Target, a bacterial tetratricopeptide repeat protein (possibly one domain of it): MAKQDDPDWWTTAIGLEAQGKLGAAEKVIRRALDPQGEPSSAQIAYLYELRCRRLAKEGRFEEARAAAETGYSFMCEYASGATSGCEGIALSQEANLYRKTLDKALRQAEAKAVPRVKRKLT
Binder, the 67-residue starting design: SKESRLEILAKRKIYYHRRWKEAVSNGASVEEINELFEKYADAQEDFLDASDNASEEEKEEYAKSQV

Structure prediction before any mutation:
């Protein structure tokens, strides 16, 4: 690997997410949390978002929901660090979107896994 | 070279998230911040839906387009 300026870890992780390589995306974000970085609760929340979606693909829905709830807690912590009232409202909207989109994704994945039940004819 | 659908949607998510964060940081009007947030929310949903439902062919094409 040639020596280069550090890439945008966020755009790199999103690219891996688009490839379905959620574990690799988690690793990229985790490396960005090293002692020389300034990790934020939002970075940690993104790790939990990816974990949630990976677990959902594996059919581990209870664990996926736990990951989503943990990630939401970190998004709320991030929002609580706001430096102005305007920023506080905006970051709270982002936290709500985080929870809403993961809940929707989980409900959709759960629905796909449940076979349709038809009434038997007697 | 042509961008894949997943590459386009990923770029839109990144773009509007950045625009929204910049607008908040710069103290833009509430109207501008809300408009950018709605665009970001739409981009996020579109990306997640496409990423979750992408065929293996689409995912392989996206991987090839990366440098």
């Amino acid at each position: 690997m040639a020596k280069q300026d550090d890439p945008d870890w966020w755009t790199t992780a999103i690219g891996l997410e688009a490839q379905g390589k959620l574990g690799a995306a988690e690793k990229v974000i985790r490396r960005a949390l090293d002692p020389q970085g300034e990790p934020s609760s939002a970075q940690i929340a993104y790790l939990y978002e990816l974990r949630c979606r990976r677990l959902a693909k594996e059919g581990r829905f209870e664990e996926a929901r736990a990951a989503a709830e943990t990630g939401y807690s970190f998004m709320c912590e991030y929002a609580s660090g706001a430096t102005s009232g305007c920023e506080g409202i905006a970051l709270s909207q982002e936290a709500n979107l985080y929870r809403k989109t993961l809940d929707k994704a989980l409900r959709q994945a759960e629905a796909k896994a449940v076979p349709r039940v038809k009434r038997k004819l007697t | 070279s042509k961008e894949s659908r997943l590459e386009i949607l990923a770029k839109r998510k990144i773009y509007y998230h950045r625009r929204w964060k910049e607008a908040v940081s710069n103290g833009a009007s509430v109207e501008e911040i809300n408009e950018l947030f709605e665009k970001y929310a739409d981009a996020q949903e579109d990306f997640l839906d496409a990423s979750d439902n992408a065929s293996e062919e689409e995912k392989e094409e996206y991987a090839k387009s990366q440098v």

Everything below, structures and outcomes alike, was computed; no assay was run, and whether any of these designs really binds is unknown.

The site on the target was mostly helical. It offered a greasy strip (W10, I14, A18, A90, L91, L97) bordered by charge: acidic E17, E49, E87 and E94, and basic R53, K57, K100, K104 and K112. The binder met it with three helices. From helix 1, I14, H17, W20 and V24 reached the target's W10, I14, E87, A90 and E94. From helix 2, F37, Y40 and A41 covered L97, F47 sat over I14, E17 and A18, and S51 and D52 engaged E17 and R53. From helix 3, Y62 lay against G15, A18 and Q19. Each mutant below was built on the current lead, meaning the best design up to that point.

## Q44K

Q44→K was predicted to improve binding, by a large margin, and the mutant became the current lead. Position 44 lies in the middle of helix 2. The glutamine made only slight contact with the target's E49 and T101. The lysine formed a salt bridge with E49 and rested its chain against L97. A few contacts elsewhere were lost, including that of the binder's H17 with W10. The likely reason for the gain is charge: a positive side chain now faced an acidic residue.

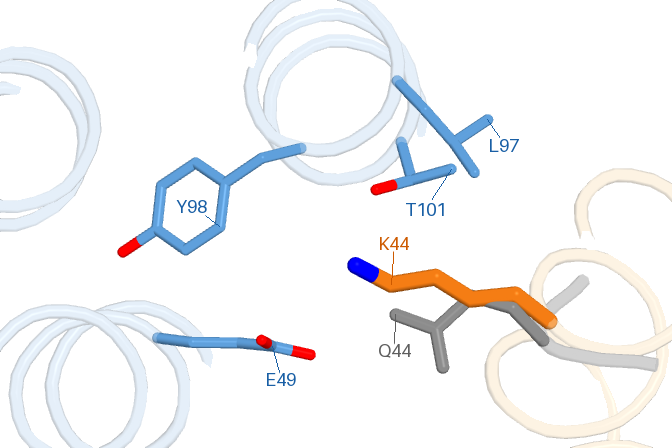
Close-up of Q44→K with the target's E49, L97, Y98 and T101; the old side chain is gray, the new one orange and the target's residues blue. In every panel, a dashed line is a polar contact in that particular model; the text goes by what most predictions agree on, which may be fewer bonds.

## F37N

Introduced into the current lead, F37→N produced a large predicted loss in binding to the target, so the lead was unchanged. F37, near the start of helix 2, had packed against the target's Q93, E94 and L97. Asparagine kept only the contact with Q93. The binder's N34 picked up a hydrogen bond to Q93, which did not make up the difference. A plausible reading is that a small polar side chain is a poor partner for L97.

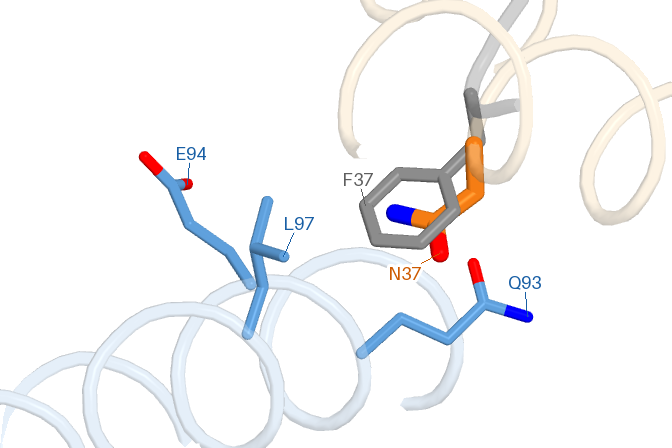
Close-up of F37→N with the target's Q93, E94 and L97.

## F37E

Predicted affinity for the F37→E mutant went down, again by a large margin, and the lead stayed in place. The same phenylalanine was replaced, this time by an acid. The model could not place this mutant on the target with confidence, so there were no new contacts to interpret. The chemistry still suggests a reason: glutamate would bring a negative charge beside the target's own E94 and offer L97 nothing greasy.

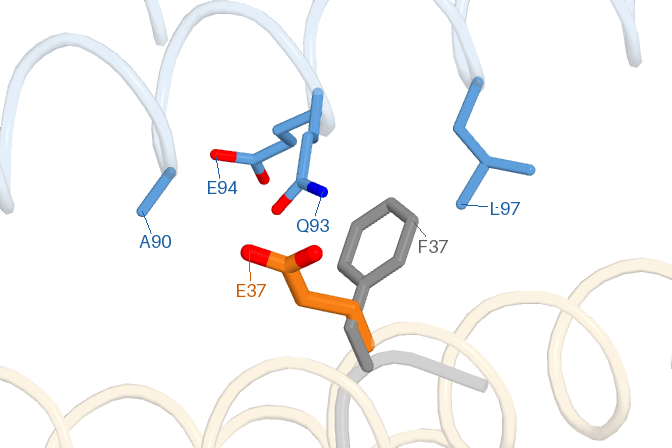
Close-up of F37→E, laid onto the earlier design's pose, with the target's A90, Q93, E94 and L97.

## Y40H

Y40→H was predicted to have about no effect on binding, and the edit was not carried forward. Y40 sits one helical turn after F37 and had packed on the target's L97. Histidine kept that packing and added a hydrogen bond to E94. Meanwhile the binder's H17 lost its own hydrogen bond to E94. One bond to E94 seems to have replaced another, which would fit the level result.

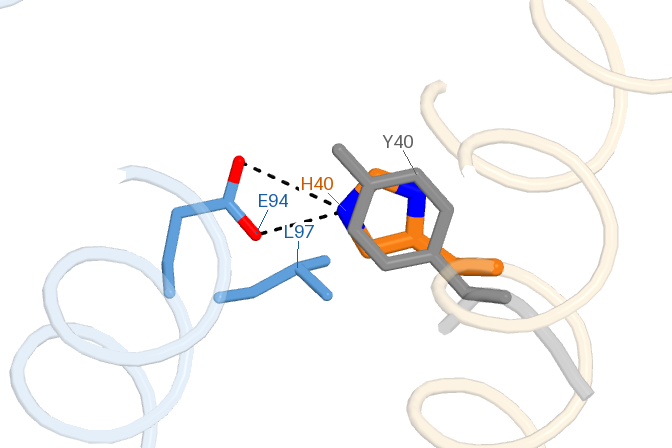
Close-up of Y40→H with the target's E94 and L97.

## A10T

Introduced into the current lead, A10→T produced a plain predicted gain in binding to the target, and the mutant became the new lead. Position 10 is in helix 1, at the edge of the contact with the target's I14 and A18. Alanine had only grazed A18; threonine grazed both residues. The binder's S51 also came to pack on A18. These are small changes, and the contacts do not really account for the gain.

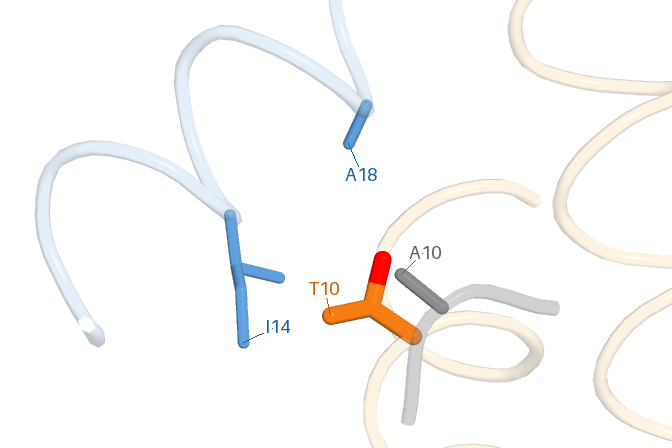
Close-up of A10→T with the target's I14 and A18.

## L6M + T10V + E45W + F47R

Predicted affinity for the L6→M + T10→V + E45→W + F47→R mutant went down, and the lead was kept. In helix 1, M6 packed on the target's A18, where L6 had only grazed it, and V10 touched much what T10 had. The larger changes were in helix 2. E45 gave up salt bridges with K100 and K104, and W45 lay against T101, K104, A105 and Q108 instead. F47 gave up its packing on E17 and A18, and R47 formed a salt bridge with E17. K44 also lost its bridge to E49. Lost charge pairing around E45 and K44 may have contributed, but the four edits cannot be separated.

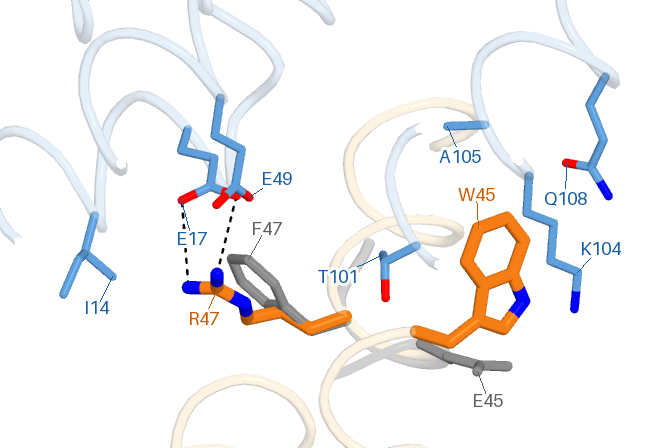
Close-up of E45→W and F47→R with the target's I14, E17, E49, T101, K104, A105 and Q108.

## S25D

S25→D was predicted to have about no effect on binding, and the lead did not change. S25, near the end of helix 1, had no lasting contact with the target. Aspartate introduced a negative charge in the neighborhood of the target's E87, which is also negative. That is unfavorable in principle, but the position is probably too peripheral for it to matter much.

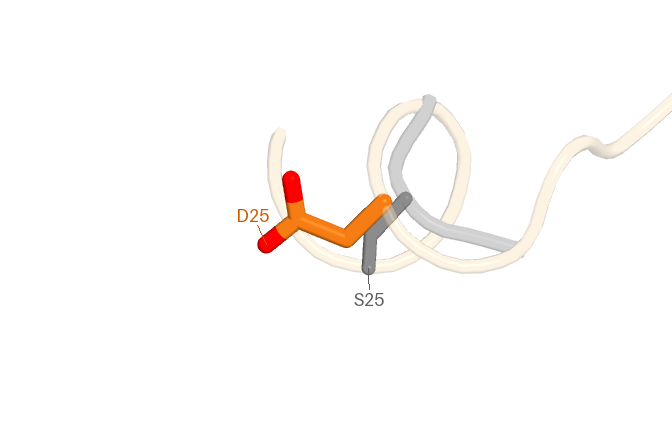
Close-up of S25→D; no target residue is close enough to be drawn.

## F37Y + A41N + E45F + Y62S

Introduced into the current lead, F37→Y + A41→N + E45→F + Y62→S produced a large predicted loss in binding to the target, and the lead stood. In the lead, F37 and A41 packed on the target's L97, E45 bridged K100 and K104, and Y62 covered G15, A18 and Q19. The mutant had no confidently modelled pose, so its contacts could not be read. Together the edits put polar groups at three packed positions and removed a charge facing two lysines. Any of these could have hurt, and the mutant does not say which did.

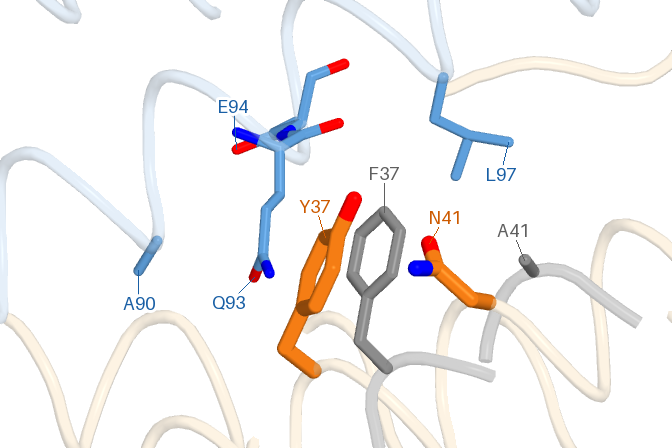
Close-up of F37→Y and A41→N with the target's A90, Q93, E94 and L97.

## T10D + F37K + F47T + K59R

Predicted affinity for the T10→D + F37→K + F47→T + K59→R mutant went down by a large margin, and the lead was retained. T10 had grazed the target's I14 and A18, F37 had packed on Q93, E94 and L97, F47 on E17 and A18, and K59 on Q19. Once more no reliable pose emerged. Two aromatic side chains were lost from packed positions at once, a likely source of trouble, though the shares of the four edits remain unknown.

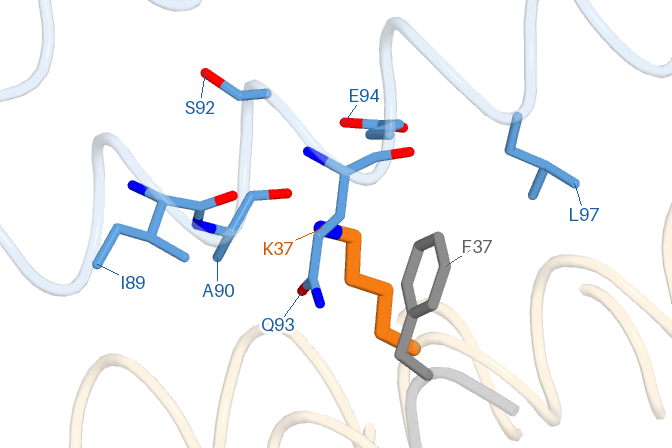
Close-up of F37→K, laid onto the earlier design's pose, with the target's I89, A90, S92, Q93, E94 and L97.

## S51R

S51→R was predicted to weaken binding, by a large margin, and the lead was unchanged. S51, late in helix 2, had hydrogen-bonded to the backbone of the target's E17 and to R53, and had packed on A18. R51 gained a salt bridge with E17 and touched A18 and G20. It also sat close to R53, another positive charge, and the binder's D52 lost its salt bridge with R53. Repulsion from R53 probably outweighed the new bridge.

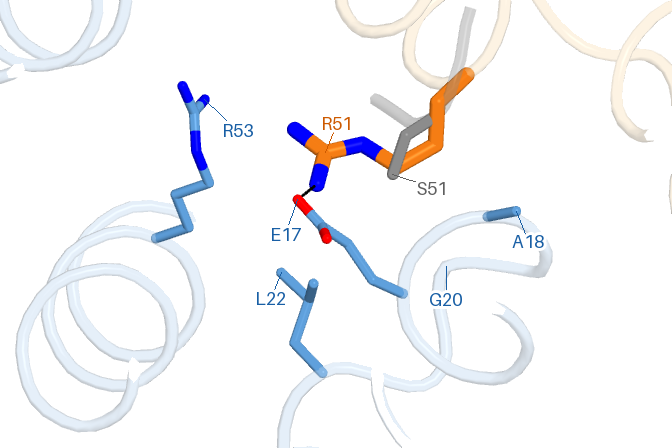
Close-up of S51→R with the target's E17, A18, G20, L22 and R53.

## K21R

Introduced into the current lead, K21→R produced about no net change in predicted binding to the target, and the edit was not kept. Position 21 is in helix 1. Neither the lysine nor the arginine held a steady contact with the target here. Both carry a positive charge, so a level result is unsurprising.

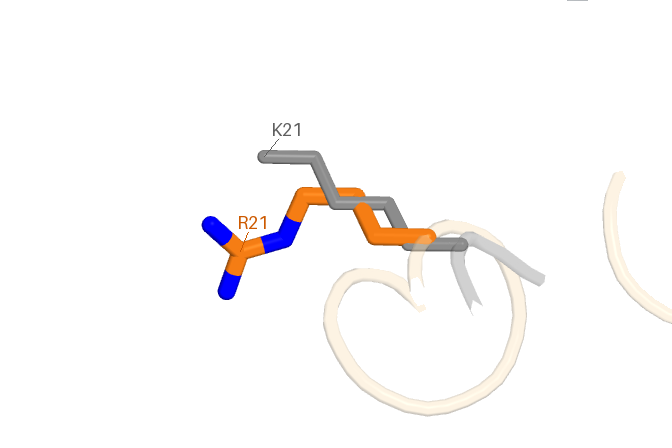
Close-up of K21→R; no target residue is close enough to be drawn.

## F37L

Predicted affinity for the F37→L mutant stayed about the same, and the lead kept its phenylalanine. L37 packed on the target's Q93 but no longer on E94 or L97, and K44 also lost its packing on L97. The binder's K59 gained a hydrogen bond to the backbone of Q19. Asparagine at this position had likewise kept only Q93, yet it fared far worse, so the contact list alone does not explain the difference. Leucine's greasy character probably does.

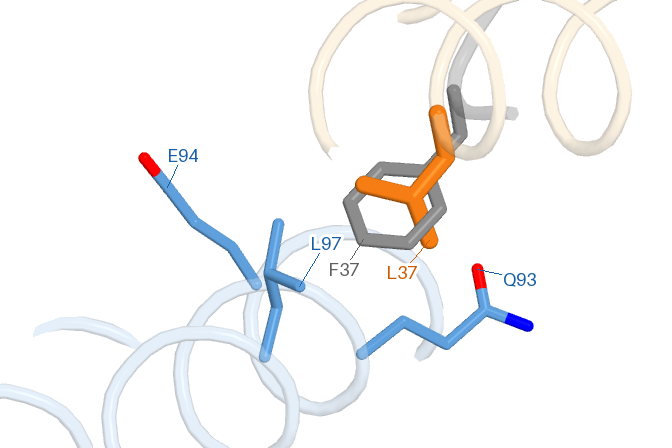
Close-up of F37→L with the target's Q93, E94 and L97.

## Y40H + E45L + S51N + A63L

Y40→H + E45→L + S51→N + A63→L was predicted to weaken binding, and the lead remained. H40 again bonded to the target's E94 and packed on L97. L45 packed on T101 but gave up the salt bridges with K100 and K104. N51 hydrogen-bonded to the backbone of E17 and A18 and to R53, and L63 packed on Q19. Y40→H had been neutral alone, so suspicion shifts to the other edits or to the combination. The lost charge pairs at position 45 are one candidate.

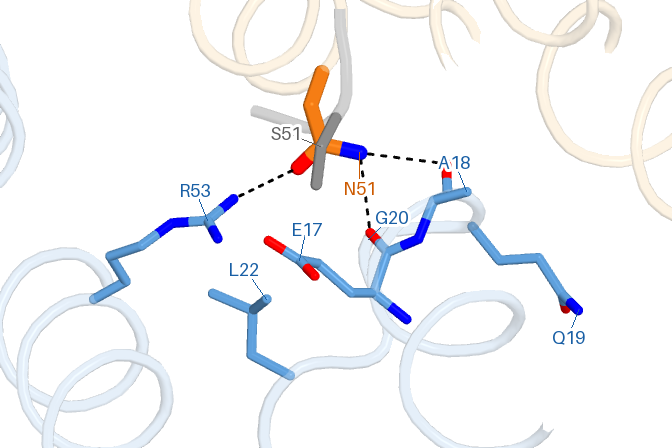
Close-up of S51→N with the target's E17, A18, Q19, G20, L22 and R53.

## L6Y + K44V + F47Y + L48F

Introduced into the current lead, L6→Y + K44→V + F47→Y + L48→F produced a large predicted loss in binding to the target, and the lead held. Y6 packed on the target's A18 and bonded to R53. V44 packed on L97 and T101 but could no longer bridge E49. Y47 bonded to E17 and R53 while losing its contact with A18, and F48 packed on R53, T101 and L102. The binder's S51 also lost its contacts with E17 and A18. Losing the K44 charge is a reasonable suspect, given what Q44→K had done, but it was not isolated.

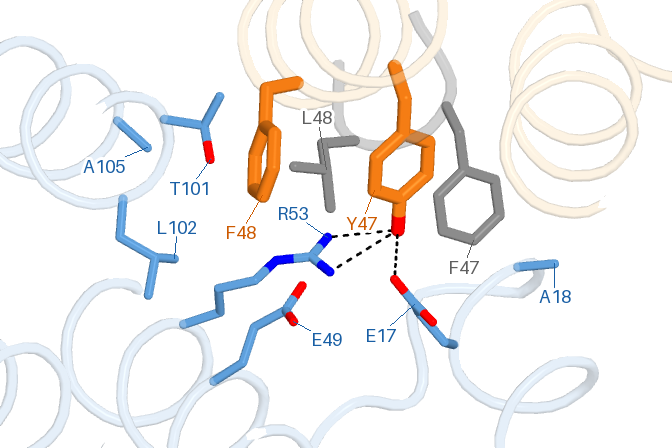
Close-up of L48→F and F47→Y with the target's E17, A18, E49, R53, T101, L102 and A105.

## E3M + K21R + S51A + Y62F

Predicted affinity for the E3→M + K21→R + S51→A + Y62→F mutant went up plainly, and all four edits entered the new lead. M3, like E3, had no steady contact. R21 now formed a salt bridge with the target's D6. A51 gave up the serine's hydrogen bonds to E17 and R53 but kept packing on A18, and F62 covered G15, A18 and Q19 just as Y62 had. L6 also came to pack on A18. The new charge pair at D6 may have helped, but the gain belongs to the set.

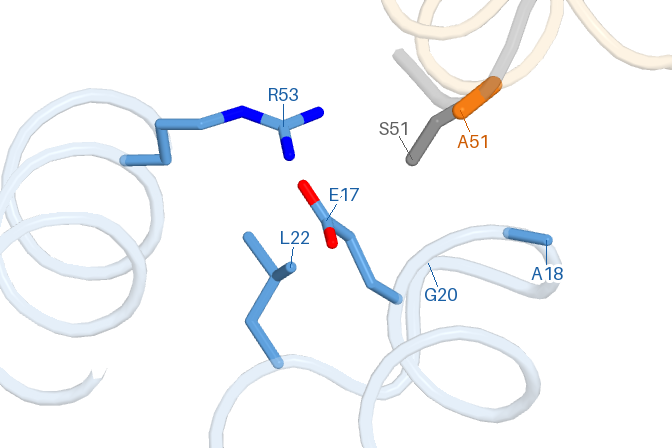
Close-up of S51→A with the target's E17, A18, G20, L22 and R53.

## K13W

K13→W was predicted to weaken binding, and the lead was unchanged. K13, in helix 1, had lightly touched the target's I14 and E17. W13 packed on I14, and the binder's own I14 gained contacts with W10 and T11. Against that, L6 lost its packing on A18 and D52 its salt bridge with R53. The bulky ring may have cost more at these neighbors than it earned.

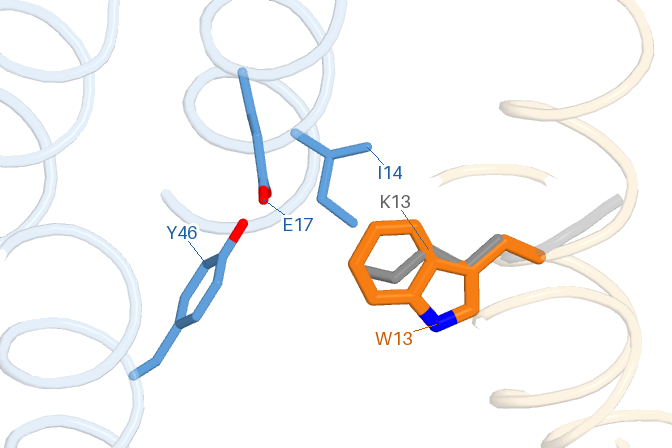
Close-up of K13→W with the target's I14, E17 and Y46.

## N34S

Introduced into the current lead, N34→S produced about no net change in predicted binding to the target, and the edit was not adopted. N34, at the start of helix 2, had only brushed the target's Q93, and serine did not reach it steadily. With so little contact to lose, a level result makes sense.

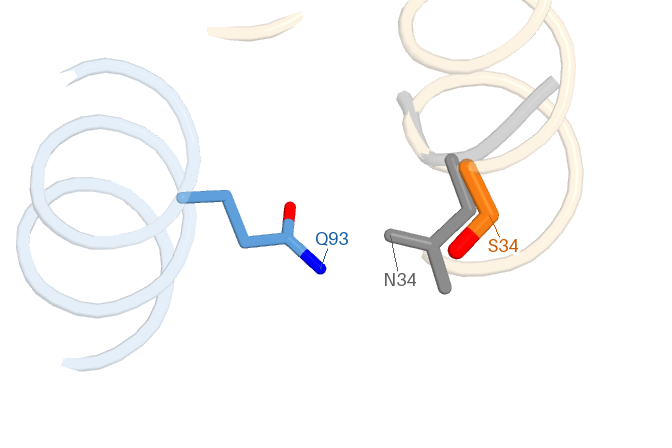
Close-up of N34→S with the target's Q93.

## The best design and what the site wants

The best design was the E3→M + K21→R + S51→A + Y62→F mutant, which also carried Q44→K and A10→T. It was predicted to be far better than the start: SKMSRLEILTKRKIYYHRRWREAVSNGASVEEINELFEKYADAKEDFLDAADNASEEEKEEFAKSQV

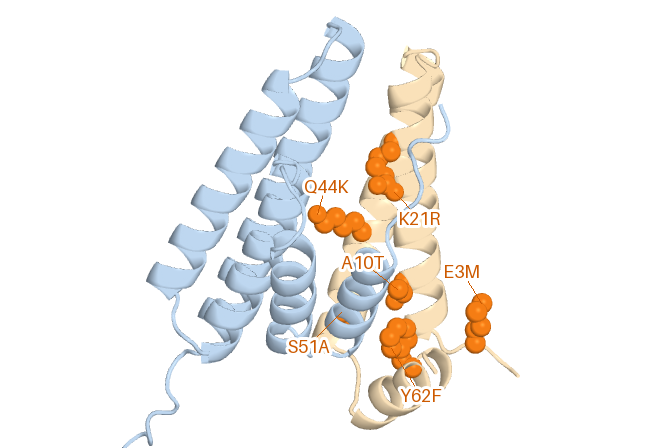
The whole final complex, with the target pale blue, the binder pale orange, and the side chains that differ from the start as orange spheres.

The predictions favor a greasy side chain at position 37, against the target's Q93, E94 and L97. Phenylalanine and leucine were about equal there, while asparagine and glutamate were each very costly. Position 40 tolerated tyrosine or histidine.

They favor a lysine at 44, facing E49; this was the clearest single gain. Keeping an acid at 45, near K100 and K104, looks prudent, since every mutant that replaced it lost, though always alongside other edits. Phenylalanine at 47 deserves the same caution for the same reason.

At 51, near R53, a large positive side chain is to be avoided. Alanine was accepted within a winning set, so the serine's hydrogen bonds seem dispensable. At 62, phenylalanine sat well in that same set, over G15, A18 and Q19. Threonine at 10 helped for reasons the contacts leave open, and tryptophan at 13 is best avoided.

The binder's I14, H17, W20, V24 and D52 also touch the target in the final model, but they were never varied, so their importance is untested. Positions 25 and 34, at the margins, offered little to gain or lose.